Biochemist: This site on a bacterial DUF190 domain-containing protein mixes exposed hydrophobic side chains with charged and polar ones. How does a 74-residue minibinder cover the former while accommodating the latter?

The target: MKEYTLYVGLNDKDTKNQKISTIEAYKMVENTLLNNDVEGATIYEGRGIYKHENGIKIRETTLIIKTIMFDEKAENKYIDNLKRVVSILKTTLNQESVAVQVKDINSNLW

The starting binder: SEEEKEAVRREVLRLIAEAGQLTDEKVKDPERRETYRGVVERLRRAVRDDPEMSEEHLRGFRGKVRFTIEFVTN

Structure prediction before any mutation:
């Protein structure tokens, strides 16, 4: 099993400010996941702190999306679904990139 | 099919145009209106400028455009 984590910053890449409210962005993320066959995810809010290469400190709300791929035989379809989600979210939220982390996990349902 | 994909593309572009009109007509706050104008324009460019976009990807954008219309009108 693999856990995928998406880090979606909410600052507009051009203005460096957040233009879409966190509540609205959460709804957009949820809608995009559901419309692209991501059957389950946990979404929570993080606070991003970054130092730009020119020394400027940036604070950013980040939505952290965790999702688990249980069926390894469907991995290619699952990855394609997540790639579509990333593409749509980057477009909607005007992001330069979305960081993706993949972890091998041992998970069970009790 | 290619015919079905292009039908979906045309539908998405029509919905994007509608979302733009609703943004201009219904969103009274100038900052919010400009924000959603930006969303609509980015959606339009993504759909119009990528002829290789798959039908599944276009259906994903269709869902997003429908949500944007609902969101802006409420």
């Amino acid at each position: 099993m693999k856990e995928y984590t998406l880090y979606v910053g909410l600052n507009d890449k051009d203005t460096k400010n957040q233009k879409i409210s966190t509540i609205e962005a959460y709804k957009m993320v949820e809608n995009t996941l559901l419309n692209n066959d991501v059957e389950g995810a946990t979404i929570y809010e993080g606070r991003g702190i970054y130092k730009h290469e020119n020394g400027i400190k940036i604070r950013e709300t980040t939505l952290i999306i965790k999702t688990i791929m249980f069926d390894e035989k469907a991995e290619n379809k699952y990855i394609d679904n997540l790639k579509r989600v990333v593409s749509i979210l980057k477009t909607t939220l005007n992001q330069e990139s979305v960081a993706v982390q993949v972890k091998d996990i041992n998970s069970n349902l009790w | 099919s290619e015919e079905e994909k292009e039908a979906v593309r045309r539908e998405v572009l029509r919905l994007i145009a509608e979302a733009g009109q609703l943004t201009d007509e219904k969103v009274k706050d100038p900052e919010r209106r400009e924000t959603y104008r930006g969303v609509v324009e980015r959606l339009r460019r993504a759909v119009r400028d990528d002829p290789e976009m798959s039908e599944e990807h276009l259906r994903g954008f269709r869902g997003k455009v429908r949500f944007t219309i609902e969101f802006v009108t409420n």

Structural biologist: It uses its second and third helices. All structures and binding effects here come from computation, not measurement.

Biochemist: The first step combines Y36S and R42K in helix 2. What happens?

Structural biologist: Computed binding drops sharply, and no reliable pose emerges. In the starting binder, Tyr36 hydrogen-bonds to target Glu24 and lies against Met28, while binder Arg42 hydrogen-bonds to the target backbone at Thr91 and Thr92. Serine is short and lysine lacks arginine's forked head, so either could be responsible.

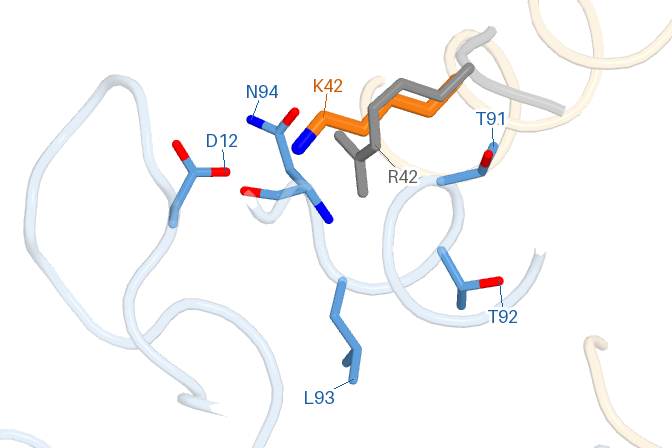
R42K overlaid on the earlier pose near target Thr91, Thr92 and Asn94, with the old side chain gray, the new orange and target residues blue. Throughout, dashed lines are the polar contacts of just the one model drawn; only those that persist from model to model count as bonds in the text.

Biochemist: What about E56A and H57D in helix 3?

Structural biologist: Together they are predicted to boost binding greatly, making this the current lead. Glu56 gives up salt bridges to target Lys77 and Arg84, and His57 its contacts with target Arg84, Ser87 and Ile88. Both replacements merely graze Arg84, while binder Leu43 settles against target Thr91. Aspartate may suit the positive surroundings, but the contacts don't explain so large a gain.

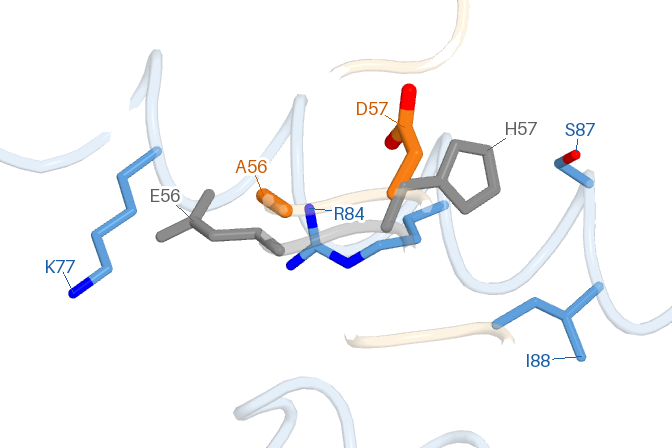
E56A and H57D beside target Lys77, Arg84, Ser87 and Ile88.

Biochemist: From that lead, A46S with A56R?

Structural biologist: Predicted affinity decreases steeply, leaving no trustworthy pose. The alanines lightly touch target Thr91 and Arg84, respectively. Arginine might repel Arg84, and serine might weaken helix 2.

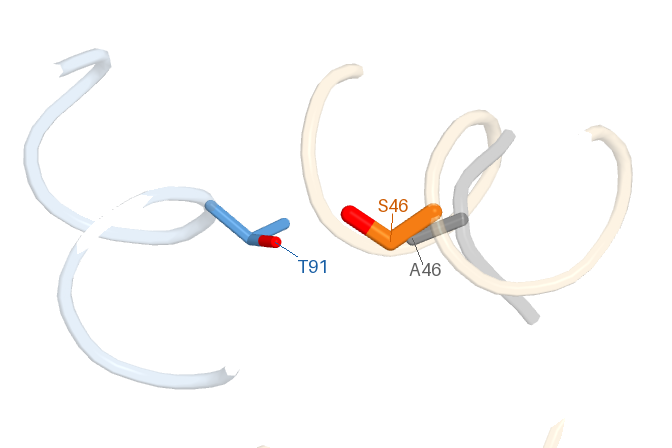
A46S overlaid on the earlier pose near target Thr91.

Biochemist: And F67L?

Structural biologist: It is predicted to bind worse. Phe67 in helix 3 spans target Lys27, Met28 and Asn31. Leucine misses Lys27, suggesting that the ring's breadth matters.

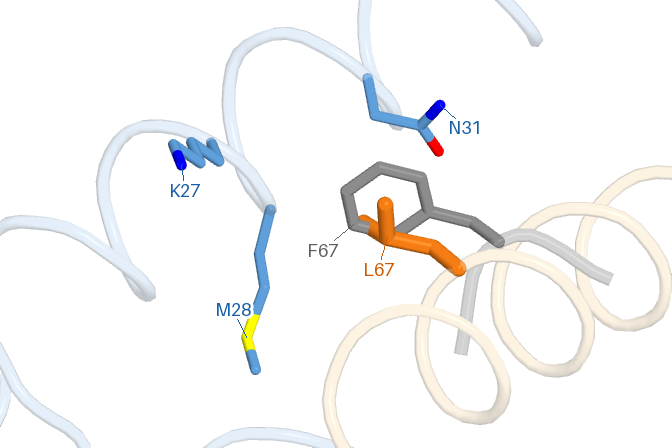
F67L beside target Lys27, Met28 and Asn31.

Biochemist: How do R42S and D57Q fare?

Structural biologist: Computed binding goes far down, with the binder's placement uncertain. Serine probably cannot reach the target backbone that Arg42 holds, and glutamine removes a negative charge near target Arg84. Their effects can't be separated here.

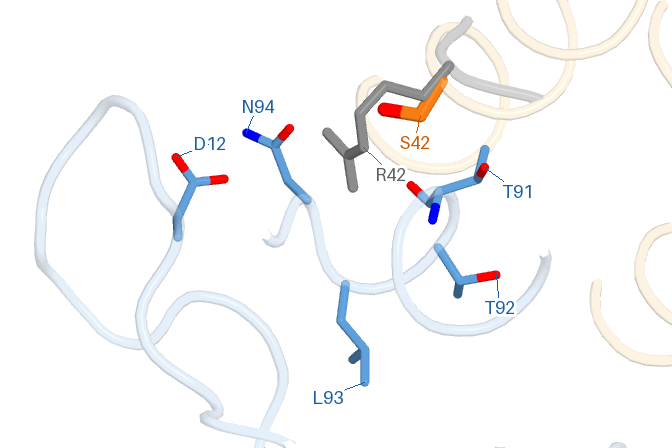
R42S overlaid on the earlier pose near target Thr91, Thr92 and Asn94.

Biochemist: V39N together with D57R?

Structural biologist: This pair is predicted to diminish binding severely and yields no dependable pose. Val39 in helix 2 brushes target Ile20 and Thr92, where an amide may be costly to shield from water. Arg57 would also bring like charge toward target Arg84.

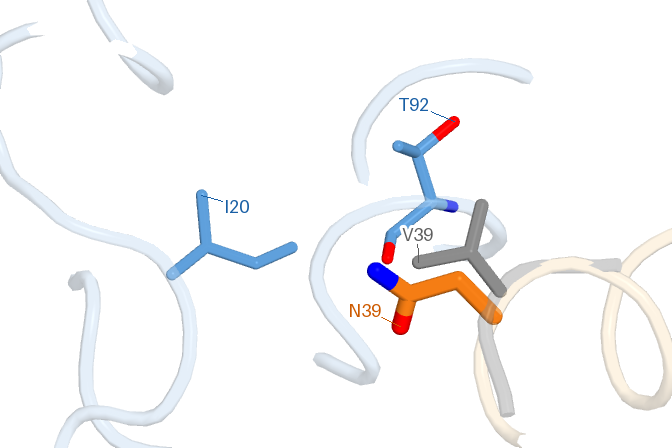
V39N overlaid on the earlier pose near target Ile20 and Thr92.

Biochemist: What does L43F do alone?

Structural biologist: Predicted affinity falls a long way. Leu43 in helix 2 rests on target Thr91. A rigid ring may crowd that spot, though there is no credible pose to confirm it.

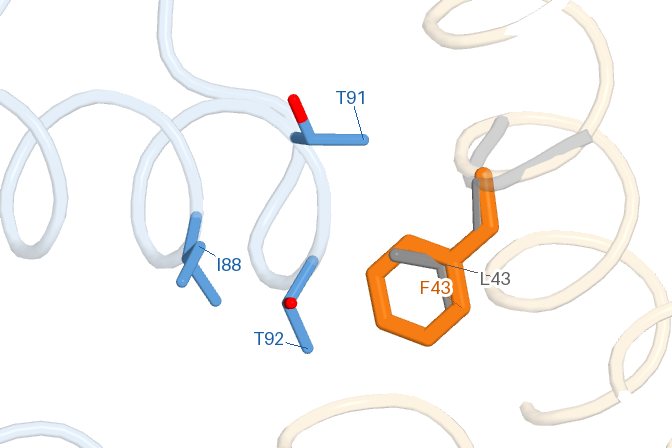
L43F overlaid on the earlier pose near target Ile88, Thr91 and Thr92.

Biochemist: And A56F with K64Y?

Structural biologist: That variant is predicted to bind much worse. Lys64 in helix 3 lies against target Ile88 and Thr92, and tyrosine adds Met28. Phe56, like alanine, only skims target Arg84. Helix 2 gains contacts with target Ile20 and Thr92 but loses Leu43's contact with Thr91. Added bulk may shift the fit, though the contacts don't clearly explain the loss.

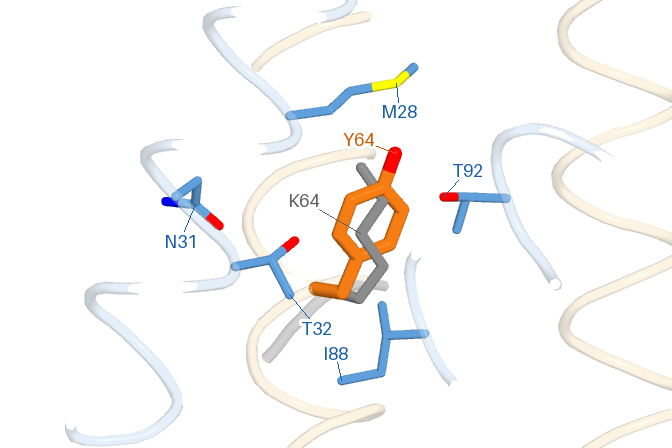
K64Y beside target Met28, Ile88 and Thr92.

Biochemist: What comes of G63N?

Structural biologist: Computed binding is essentially unchanged, so the lead stays. Gly63 in helix 3 scarcely meets target Asn31 and Asn35. Asparagine leans on Asn35, and binder Asp57 gains a salt bridge to target Arg84, without evident benefit.

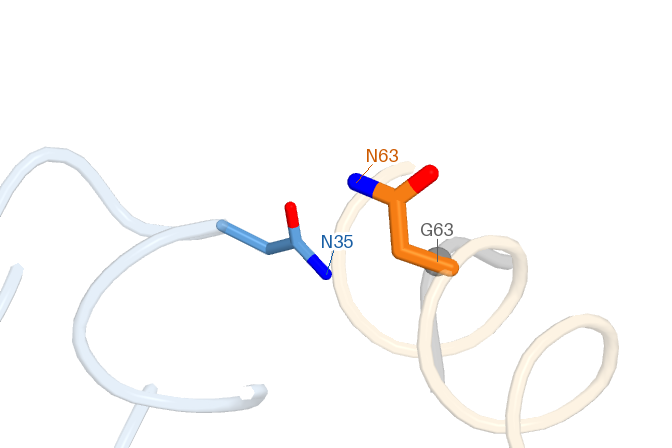
G63N beside target Asn35.

Biochemist: And the single mutation D57M?

Structural biologist: It is predicted to diminish binding greatly. Methionine makes fuller contact than aspartate, against target Arg84 and Ser87. Binder Ala56 also meets Arg84, and binder Lys64 hydrogen-bonds to target Asn31 and the Met28 backbone, although Leu43 leaves target Thr91. The lost negative charge plausibly outweighs the additions, consistent with the histidine, glutamine and arginine variants.

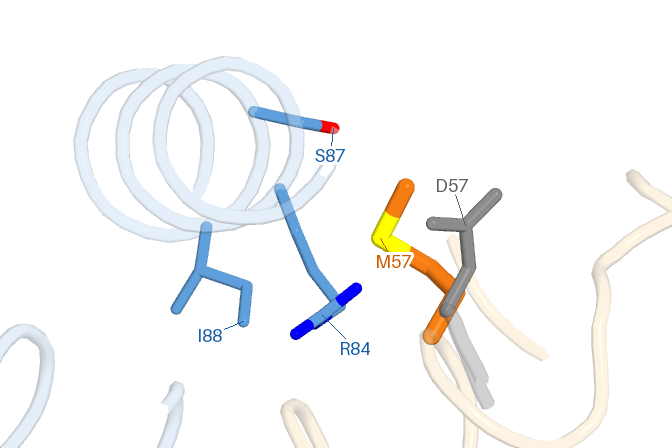
D57M beside target Arg84, Ser87 and Ile88.

Biochemist: Back in helix 2, R32M?

Structural biologist: Predicted affinity decreases drastically, and the pose becomes unreliable. Arg32 forms a salt bridge with target Glu24, which uncharged methionine cannot replace.

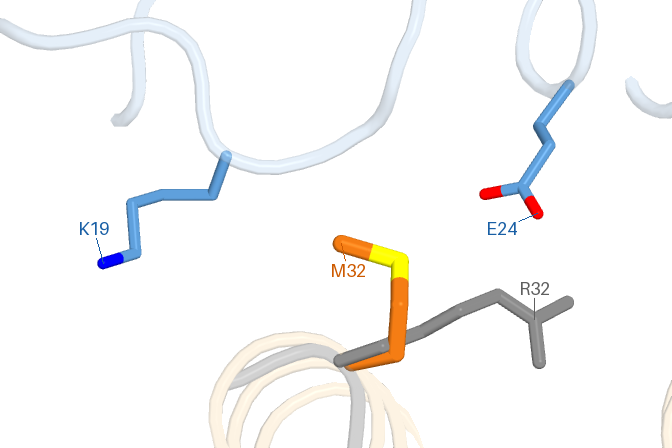
R32M overlaid on the earlier pose near target Lys19 and Glu24.

Biochemist: What about R32N?

Structural biologist: Computed binding again plunges, without a convincing pose. Asparagine is polar but short and neutral. Both results suggest that target Glu24 needs a positive charge with reach.

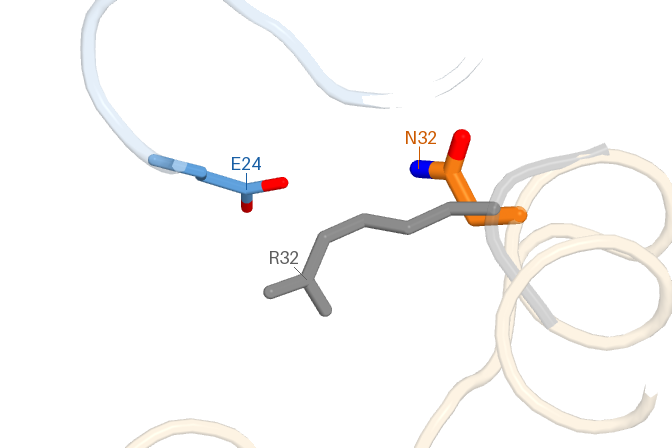
R32N overlaid on the earlier pose near target Glu24.

Biochemist: How does the step with L43Y and F67Y go?

Structural biologist: The variant is predicted to bind far worse and cannot be placed with confidence. Tyr43 may crowd target Thr91, as proposed for phenylalanine. Tyr67 would add a hydroxyl near target Lys27, Met28 and Asn31, but its own effect is unknown.

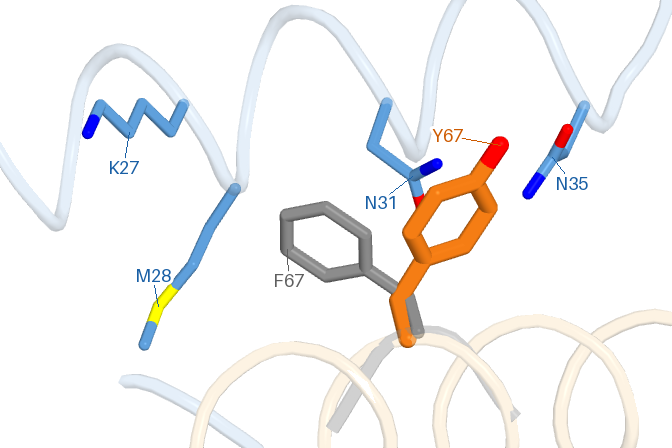
F67Y overlaid on the earlier pose near target Lys27, Met28, Asn31 and Asn35.

Biochemist: And K64M?

Structural biologist: Predicted affinity increases, and this becomes the current lead, retaining E56A and H57D. Methionine keeps lysine's contacts with target Ile88 and Thr92 and adds Met28, though binder Leu43 loses target Thr91. A flexible, neutral chain probably fills this largely hydrophobic patch without the cost of burying charge.

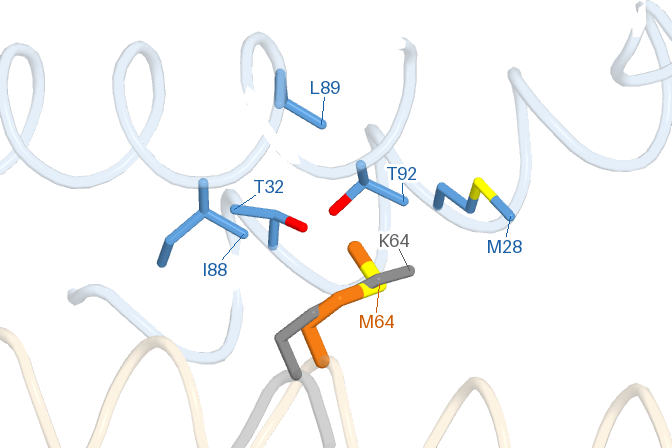
K64M beside target Met28, Ile88 and Thr92.

Biochemist: From there, A19L and G63A?

Structural biologist: Computed binding holds about level, and neither is kept. Position 19 in helix 1 has no lasting target contact either way. Ala63 meets target Asn35 more fully than glycine, and binder Ala56 meets target Arg84, apparently to little effect.

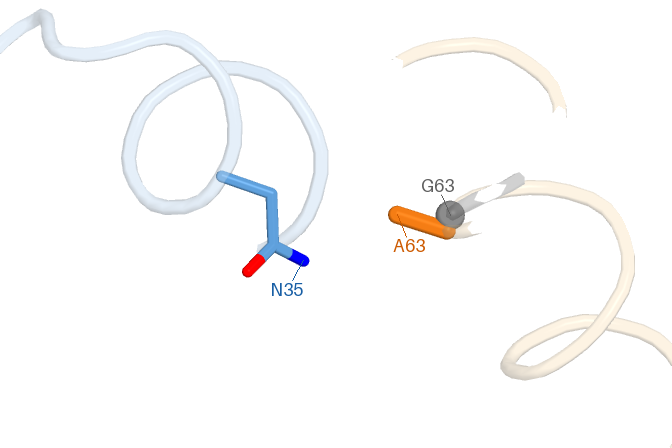
G63A beside target Asn35.

Biochemist: What of V8L with F71L?

Structural biologist: Predicted affinity stays about the same, so the lead stands. Neither residue at position 8 in helix 1 steadily contacts the target. Phe71 in helix 3 covers target Glu24, Lys27 and Met28. Leucine keeps only Met28, which may be the contact that counts.

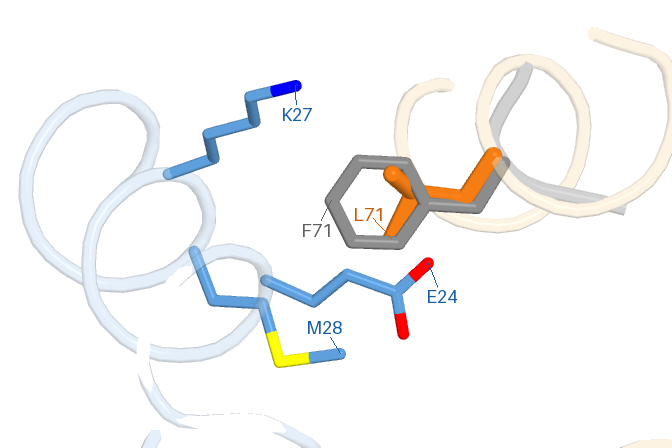
F71L beside target Glu24, Lys27 and Met28.

Biochemist: And M64R?

Structural biologist: Computed binding goes down. Arginine touches target Met28, Ile88 and Thr92 just as methionine does, but binder Phe71 loses Met28. As with lysine, charge seems to suit this patch less well.

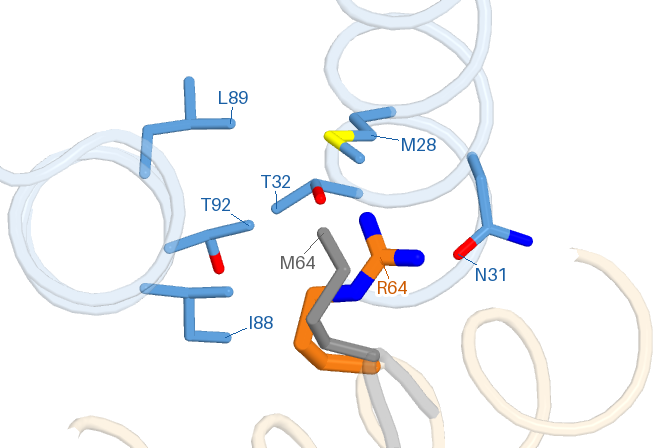
M64R beside target Met28, Ile88 and Thr92.

Biochemist: Which design ranks highest overall?

Structural biologist: The one carrying E56A, H57D and K64M. It has a confidently modelled interface and is predicted to bind far better than the start.

Its sequence: SEEEKEAVRREVLRLIAEAGQLTDEKVKDPERRETYRGVVERLRRAVRDDPEMSEADLRGFRGMVRFTIEFVTN

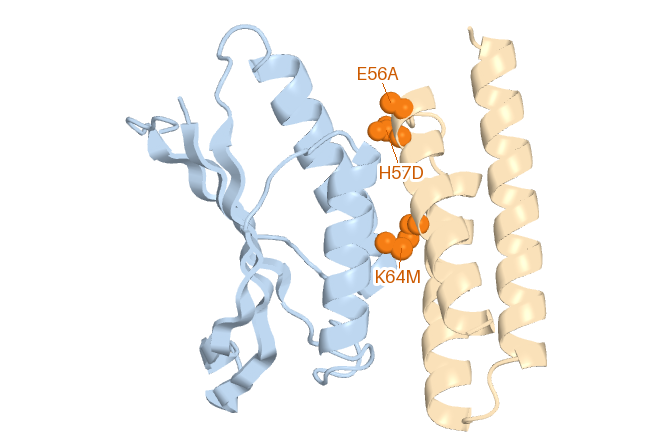
The final complex, with the target pale blue, the binder pale orange and side chains that differ from the start as orange spheres.

Biochemist: So what does this target want from a binder?

Structural biologist: On helix 2, the predictions favor Arg32 for its positive charge beside target Glu24, and leucine over an aromatic ring at 43. They also favor keeping the hydrogen bonds from Tyr36 to target Glu24 and from Arg42 to the target backbone, though those residues change only in paired mutations.

On helix 3, they favor negative Asp57 near target Arg84, flexible, nonpolar Met64 between target Met28 and Ile88, and Phe67's broad ring. Binder Phe61 covers target Ile88 and Thr91 but is never varied, while positions 63 and 71 tolerate the substitutions tried. The predictions argue against removing the charge at 32 or 57, placing a positive one at 64, or judging a mutation simply by the contacts it adds.